Archaemetzincin from Pyrobaculum aerophilum is a member of the metzincin group of zinc metalloproteases. The site considered here combined a largely nonpolar stretch of β-strand with the helices and loops around it, and the binder was a nanobody. All structures and binding outcomes described below were predicted by computation, and none was measured in an experiment.

Target sequence: MRPRITVVAPSRIKPLEIPEFTTIWQFKDIDISHFLDLARGQCRADKVVEALSNGVKSPTVYVLDCDGYYPGLNFVFGLAVPVLKTAVVFTARLVGPRFEERLVKEITHEAGHLYGLAHCANPSCVMYFSNSLLDTDRKSPYFCPKCRENLARIL

Starting nanobody: QLQLVESGGGLVQAGGSMRLSCAASGTVSGYDVGWHRQAPGKQRELVAKIVFTVTFYDDSVKGRFTISRDNTKNTVYLQMNSLKVEDTAVYYCAAQDLLFPENLYWGQGTQVTVSS

The predicted pose of the binder on its target:
């Protein structure tokens, strides 16, 4: 059986098939103004996850219409904090004709972290750390065999 | 590469208290930090964990142990009260990078011995 995740997304987003997970979709239009660093025009990923993790009881990926960053990086597509069972995916840099494909990949990536996977060195694996949108477009929406084996050992 | 050095371990009477410190060589605010312990002949087990301001405890230590950190000193603490002989173990500090979880660092450990 595929592991389960909850995805909480803006109401403008339709439910998508996430091949690696059994997915429960919820829709909530979260006011991102509370998370904006006004000088940067970006949301700080760690602060977002901390704030959204309150009351989370099962692995949850939040999708937010914001441009994310993390200290030391100019941007990130997302962040997962497994002990809080909470992750975020930021949509601002995913826009365009491939939006749904990109979103599926980034949700899968963060969900993989929530289940204990680290980054993968294989640039075709969904667990590869995307340093650019090109990296996201090149990787598959699937775990490579090594990451799938690692996930099976975790449960 | 983050280095972690534990201190504060030693011999203590049952019912006593002890504070462990874990000094990090760099910033710990971007890490999931915890204390683990390994008793003789047993597997290493999680004792306490702190991420942001949120703390987690193993049931066996809940109410007796308190994890905290001082990000300005890059130090994580474990306050251990009402110590029991069963708490005897080597205590290890661990830090896992929040963004790059493959970066997991361990200290060398500090012995805690609780005598009856």
């Amino acid at each position: 059986m595929r592991p389960r995740i909850t995805v909480v997304a803006p109401s403008r987003i339709k439910p998508l098939e996430i091949p690696e997970f059994t997915t429960i979709w919820q829709f909530k239009d979260i006011d991102i103004s509370h998370f904006l660093d006004l000088a940067r025009g970006q949301c700080r990923a760690d602060k977002v996850v901390e704030a959204l993790s309150n009351g989370v009881k099962s692995p949850t990926v939040y999708v937010l219409d914001c441009d994310g960053y993390y200290p030391g990086l100019n941007f990130v597509f997302g962040l997962a904090v497994p002990v809080l069972k909470t992750a975020v995916v930021f949509t601002a840099r995913l826009v365009g004709p491939r939006f749904e494909e990109r979103l599926v990949k980034e949700i899968t990536h963060e969900a993989g972290h929530l289940y204990g996977l680290a980054h993968c060195a294989n640039p075709s694996c969904v667990m590869y750390f995307s340093n650019s949108l090109l990296d996201t477009d090149r990787k598959s929406p699937y775990f490579c065999p090594k990451c799938r084996e690692n996930l099976a050992r975790i449960l | 590469q983050l280095q972690l050095v534990e201190s504060g371990g030693g011999l203590v009477q049952a019912g006593g208290s002890m504070r462990l410190s874990c000094a990090a060589s760099g910033t710990v605010s971007g890490y999931d930090v915890g204390w683990h312990r390994q008793a003789p002949g047993k597997q290493r087990e999680l004792v306490a964990k702190i991420v942001f301001t949120v703390t987690f405890y193993d049931d066996s230590v809940k109410g007796r142990f308190t994890i905290s950190r001082d990000n300005t000193k890059n130090t994580v603490y474990l306050q251990m009260n009402s110590l029991k002989v069963e708490d005897t173990a080597v205590y290890y500090c661990a830090a896992q990078d929040l963004l790059f979880p493959e970066n997991l660092y361990w200290g060398q450990g500090t012995q805690v011995t609780v005598s009856s």

Residues are numbered sequentially along each chain, without an antibody numbering scheme. In the starting model, the binder's CDR2 residues K49, V51, F52, V54 and F56 gathered around target V81, V83 and L84, while binder T53 hydrogen-bonded to target E50. In CDR3, L98 lay against target V81, and L99 through E102 covered a surface running from target Y70 to H113, H119 and F129. Each trial was compared with the parent sequence, meaning the best design up to that point.

Trial 1 made the CDR1 edit D32F, which was predicted to impair binding. The aspartate had only grazed target V83, whereas the phenylalanine packed against it, and the backbone of binder G30 gained a hydrogen bond to target Y70. These added contacts did not explain the result, and D32 was retained.

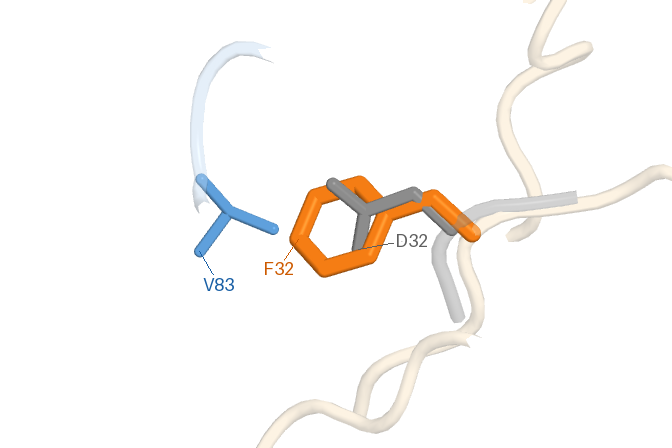
D32F beside target V83, with the old side chain in gray, the new one in orange and the target in blue. Dashes in these pictures mark polar contacts in a single prediction; the text counts only contacts that most of the models share.

In trial 2, F52H+P101Q was predicted to be strongly deleterious. Binder F52 had rested against target D46, E50, V81 and L84, and binder P101 against target H113, but the variant could not be placed reliably. Both edits made a packed side chain more polar, and removing proline may also have loosened CDR3. Their effects could not be separated.

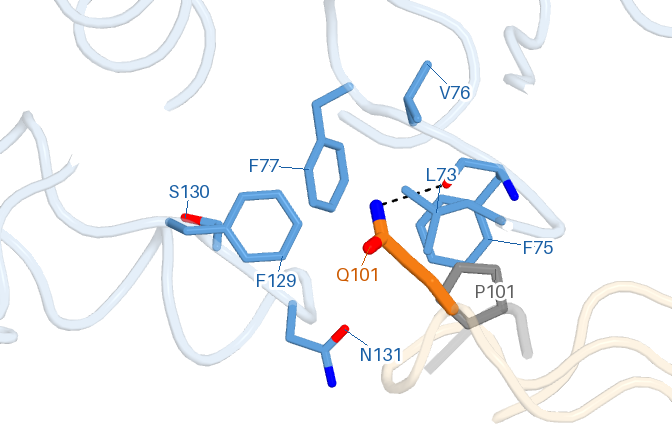
P101Q, with the old binder laid onto the new pose, near target L73, F75, V76, F77 and F129.

The T53A edit of trial 3 was predicted to be neutral. Alanine gave up the threonine's hydrogen bond to target E50, and binder V51 lost contact with target V81. That hydrogen bond apparently contributed little, as is common when water can satisfy both partners equally well. The parent sequence was unchanged.

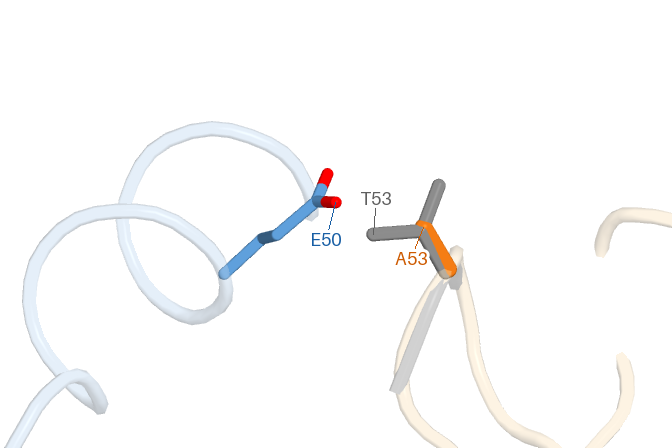
T53A next to target E50.

Trial 4 combined V54I+F100S, giving a variant expected to be a weaker binder. Isoleucine kept the valine's contact with target L84, but serine only brushed target H119, where the phenylalanine had covered both H119 and F129. Binder L99 also left target L79. New backbone hydrogen bonds to target Y70 and E50 apparently did not compensate. Loss of the aromatic ring was a plausible cause, although it was not isolated.

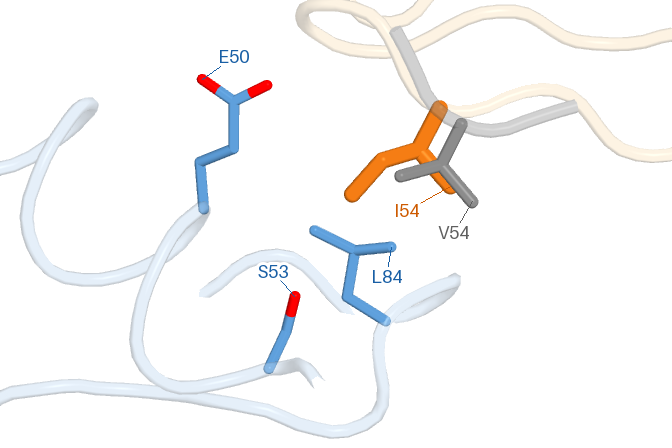
V54I among target E50, S53 and L84.

With L99D, in trial 5, the nanobody was predicted to bind far more weakly. The leucine had occupied a hydrophobic pocket formed by target Y70, L73, V76 and L79, and no dependable binding mode emerged for the aspartate variant. The two side chains are similar in size, so the likely cost was stripping water from a carboxylate in nonpolar surroundings.

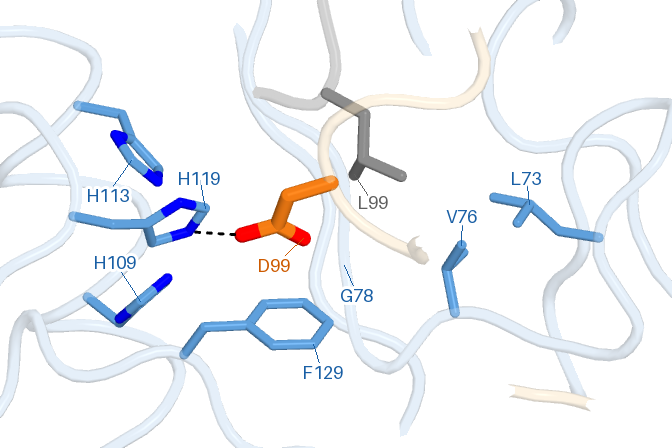
L99D with nearby target residues, including L73, V76, H113, H119 and F129.

Trial 6 introduced F56I and was predicted to impair binding severely. The phenylalanine had lain across target V83 and L84, and without it the nanobody's position became uncertain. Isoleucine is also hydrophobic, but it is shorter and branches close to the backbone, suggesting that the reach or flat face of the ring mattered.

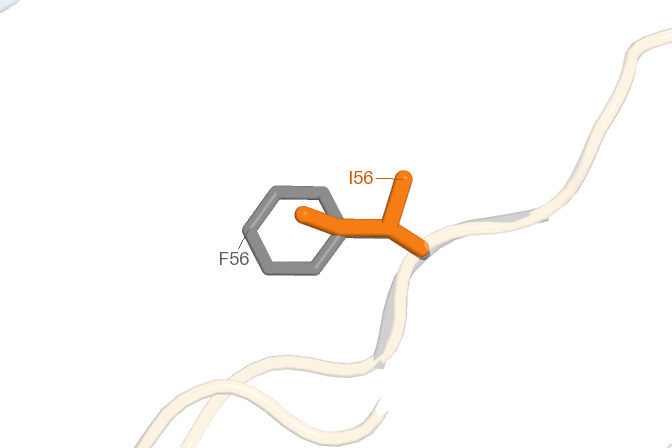
F56I, with the old binder laid onto the new pose and no target residue close enough to be drawn.

The pair D32I+L99S, in trial 7, was expected to give a much weaker binder. The model settled on no reliable complex. Binder D32 had made only glancing contact with target V83, whereas L99 had filled the pocket beside target V76 and L79. A small polar serine probably suited that pocket poorly, though D32I may have contributed too.

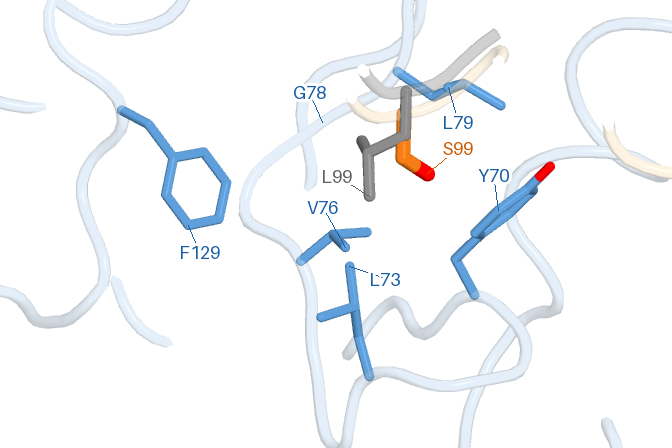
L99S amid target Y70, L73, V76, G78, L79 and F129.

In trial 8, G30W+P101Y was predicted to be highly deleterious. Binder G30 had sat at the edge of target Y70, and binder P101 against target H113. Large aromatic side chains may have crowded either site or altered the loop conformations, but the variant's placement was too uncertain to tell.

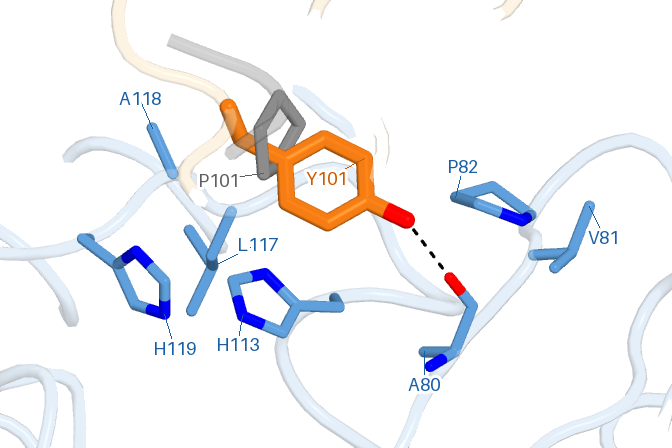
P101Y near target A80, V81, P82, H113, L117, A118 and H119.

Trial 9 tested G30L, which was predicted to improve binding. Where glycine had scarcely reached target Y70, leucine packed against Y70 and P71, and its backbone hydrogen-bonded to Y70. Covering these rings with a flexible nonpolar side chain apparently outweighed the contacts lost between binder V51 and target V81 and between binder L99 and target L73. G30L entered the parent sequence.

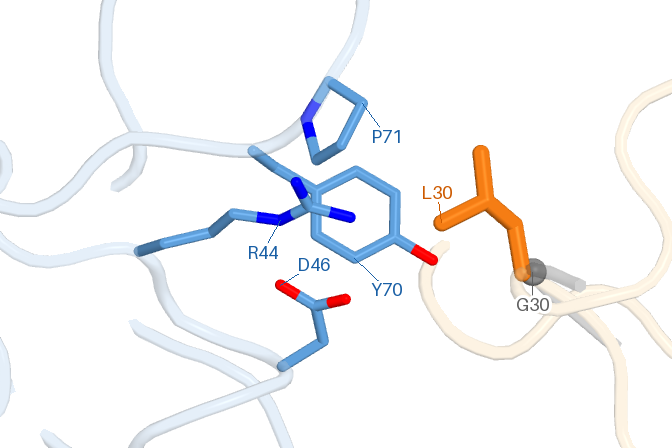
G30L beside target R44, D46, Y70 and P71.

F100M, in trial 10, was predicted to leave binding about the same. Methionine lay against target H119 and F129 just as phenylalanine had. Set beside the serine of trial 4, this suggested that the position needed nonpolar bulk more than aromaticity itself. The parent sequence kept F100.

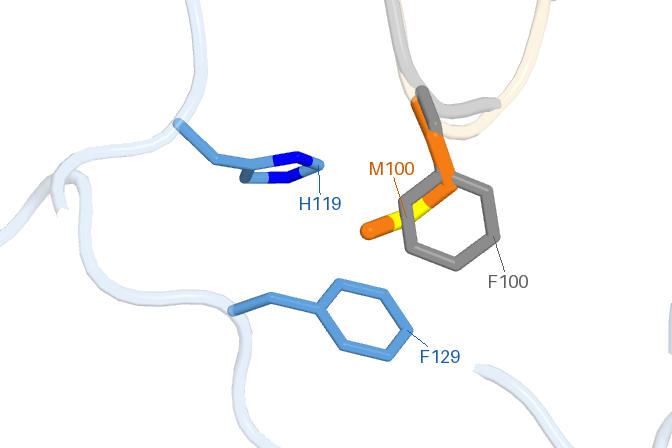
F100M against target H119 and F129.

Trial 11 joined T53S+V54I, and the variant was predicted to bind more tightly. In the current parent, binder T53 made only marginal contact with target E50, whereas serine hydrogen-bonded to it through both side chain and backbone. Binder I54 preserved the contact with target L84, and binder L99 regained target L73. The unbranched serine may have oriented more easily toward the glutamate, but neither edit was tested alone. Both were carried forward.

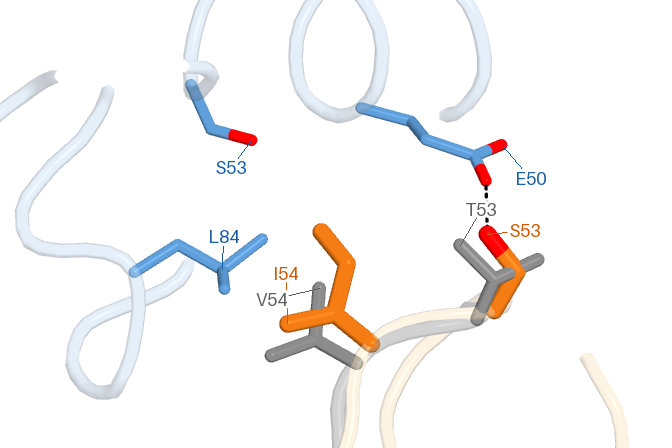
Binder edits V54I and T53S with target E50, S53 and L84.

In trial 12, L30I+K49L was predicted to be neutral and was not adopted. Binder L30 had packed against target P71, while isoleucine only skimmed target Y70. Leucine at position 49 met target V83 as lysine had, suggesting that this contact used the lysine's hydrocarbon portion. Binder L99 lost target L73 and V76, so the unchanged outcome may have concealed offsetting effects.

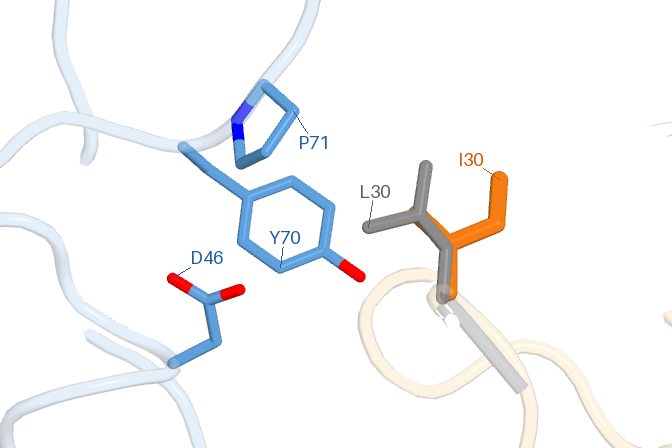
L30I near target D46, Y70 and P71.

A far weaker binder was expected from V51Y+F100L in trial 13. Binder V51 had fitted against target V83 and L84, and binder F100 against target H119 and F129, but the variant had no well-defined docking position. Since position 100 had tolerated methionine, crowding by tyrosine at position 51 seemed the likelier cause, although the leucine could not be excluded.

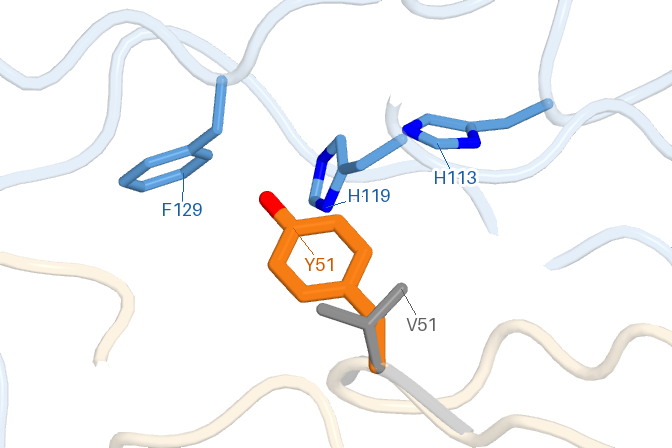
V51Y, with the old binder laid onto the new pose, near target H113, H119 and F129.

Trial 14 made the edit L99N, which was predicted to impair binding greatly. Asparagine retained target Y70 but lost the leucine's contacts with L73, V76 and L79. Binder L30 shifted from target P71 to Y70, which binder L98 also reached. Because asparagine is uncharged, charge alone was unlikely to explain trial 5. The feature shared by aspartate, serine and asparagine was a loss of nonpolar surface.

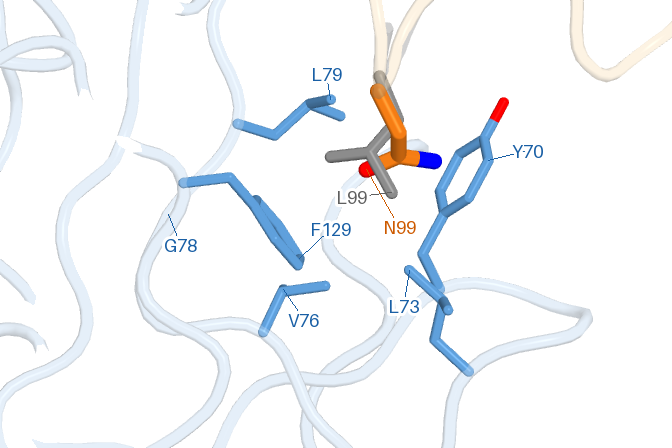
L99N among target Y70, L73, V76, G78, L79 and F129.

The I54H variant of trial 15 was predicted to bind about as well as its parent. Histidine kept the contact with target L84 and added a hydrogen bond to target S53. Meanwhile, the binder's own S53 lost its hydrogen bond to target E50, and packing shifted around binder V51 and L99. Gains and losses may have cancelled, and I54 stayed.

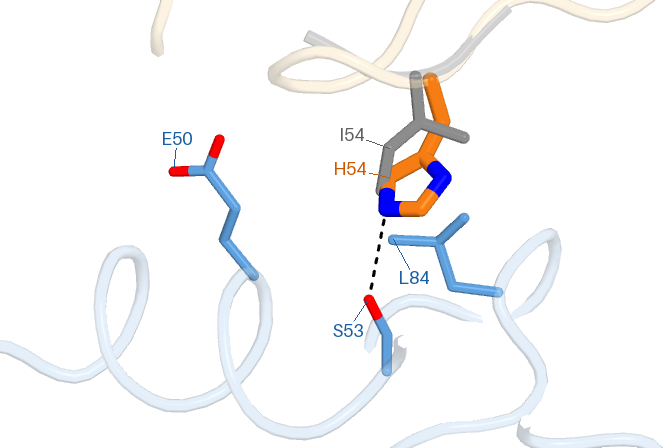
I54H beside target E50, S53 and L84.

In trial 16, E102Q was predicted to be strongly deleterious. Like glutamate, glutamine packed against target H119 and hydrogen-bonded to both its backbone and its side chain, so the contacts offered no explanation. The edit removed a negative charge while preserving shape, which suggested that this histidine-bearing part of the target favored a carboxylate.

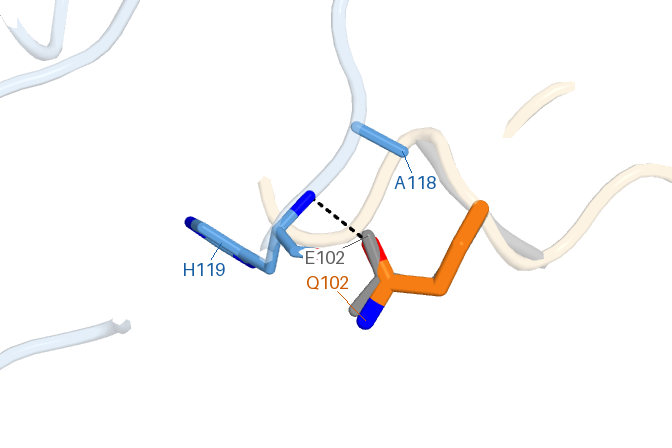
E102Q next to target A118 and H119.

Trial 17 introduced S29D, predicted to be slightly beneficial. Neither serine nor aspartate made lasting contact with the target. However, the neighboring binder L30 gained contacts with target D46 and Y70, while binder L99 lost target L73. The small effect may have been indirect, through the conformation of CDR1 or longer-range electrostatics. S29D joined the parent sequence.

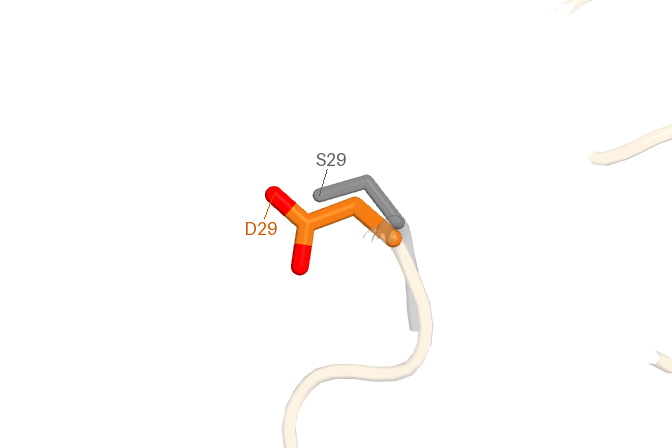
S29D, with no target residue close enough to be drawn.

With F100N+P101L, in trial 18, the nanobody was predicted to bind much more weakly. Asparagine lost the phenylalanine's contact with target F129 and hardly reached H119. Leucine kept the proline's contact with target H113 and added P82. Among other shifts, binder L30 left target D46 and P71, and binder L99 left target Y70. Reduced bulk at position 100, a more flexible CDR3, or both could have been responsible.

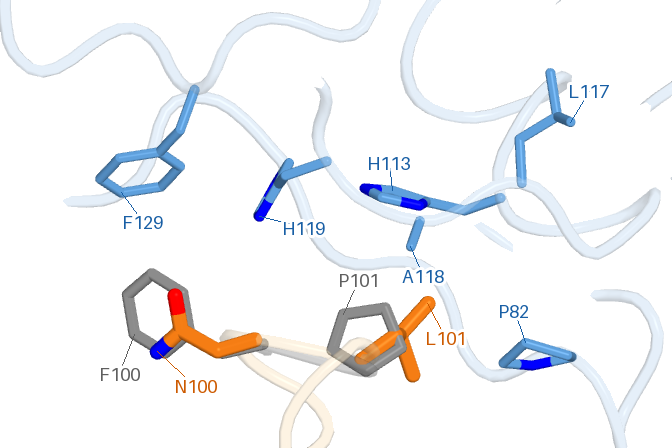
P101L and F100N with target P82, H113, L117, A118, H119 and F129.

Trial 19 tested F52N, which was expected to yield a far weaker binder. The phenylalanine had bridged target D46 and E50 on one side and V81 and L84 on the other, and no trustworthy complex was obtained with asparagine. A small amide presumably could not replace that broad nonpolar surface, a reading consistent with the histidine variant of trial 2.

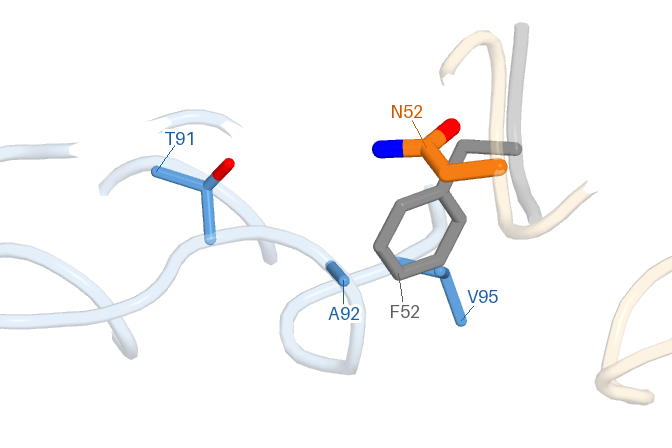
F52N, with the old binder laid onto the new pose, near target T91, A92 and V95.

The best design overall was therefore that of trial 17, carrying S29D+G30L+T53S+V54I. It was predicted to bind far more tightly than the starting nanobody, and its interface was modelled with confidence.

Final nanobody: QLQLVESGGGLVQAGGSMRLSCAASGTVDLYDVGWHRQAPGKQRELVAKIVFSITFYDDSVKGRFTISRDNTKNTVYLQMNSLKVEDTAVYYCAAQDLLFPENLYWGQGTQVTVSS

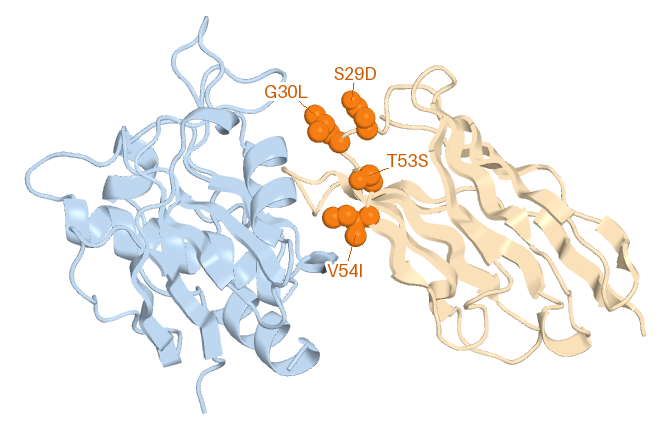
The whole final complex, with the target in pale blue, the binder in pale orange and the side chains that differ from the start as orange spheres.

Taken together, the predictions favored a binder with well-fitted hydrophobic side chains in both CDR2 and CDR3. In CDR2, these were phenylalanines at positions 52 and 56, covering the target's V81, V83 and L84 patch, probably with a compact residue at 51. In CDR3, they favored leucine at 99 for the pocket around target Y70, V76 and L79, and a large nonpolar residue, phenylalanine or methionine, at 100 against target H119 and F129. Glutamate at 102 supplied a favored charge beside target H119. Proline remained the safest choice at 101, although it was only ever replaced alongside another edit.

The predicted gains lay around this core: leucine at binder position 30 against target Y70 and P71, serine at 53 together with isoleucine at 54 near target E50 and L84, and, slightly, aspartate at 29. The predictions argued against polar residues at 52 or 99, isoleucine at 56, phenylalanine at 32 and neutralizing E102. With less certainty, because the evidence came from paired edits, they also disfavored small polar residues at 100 and bulky aromatics at 30, 51 or 101.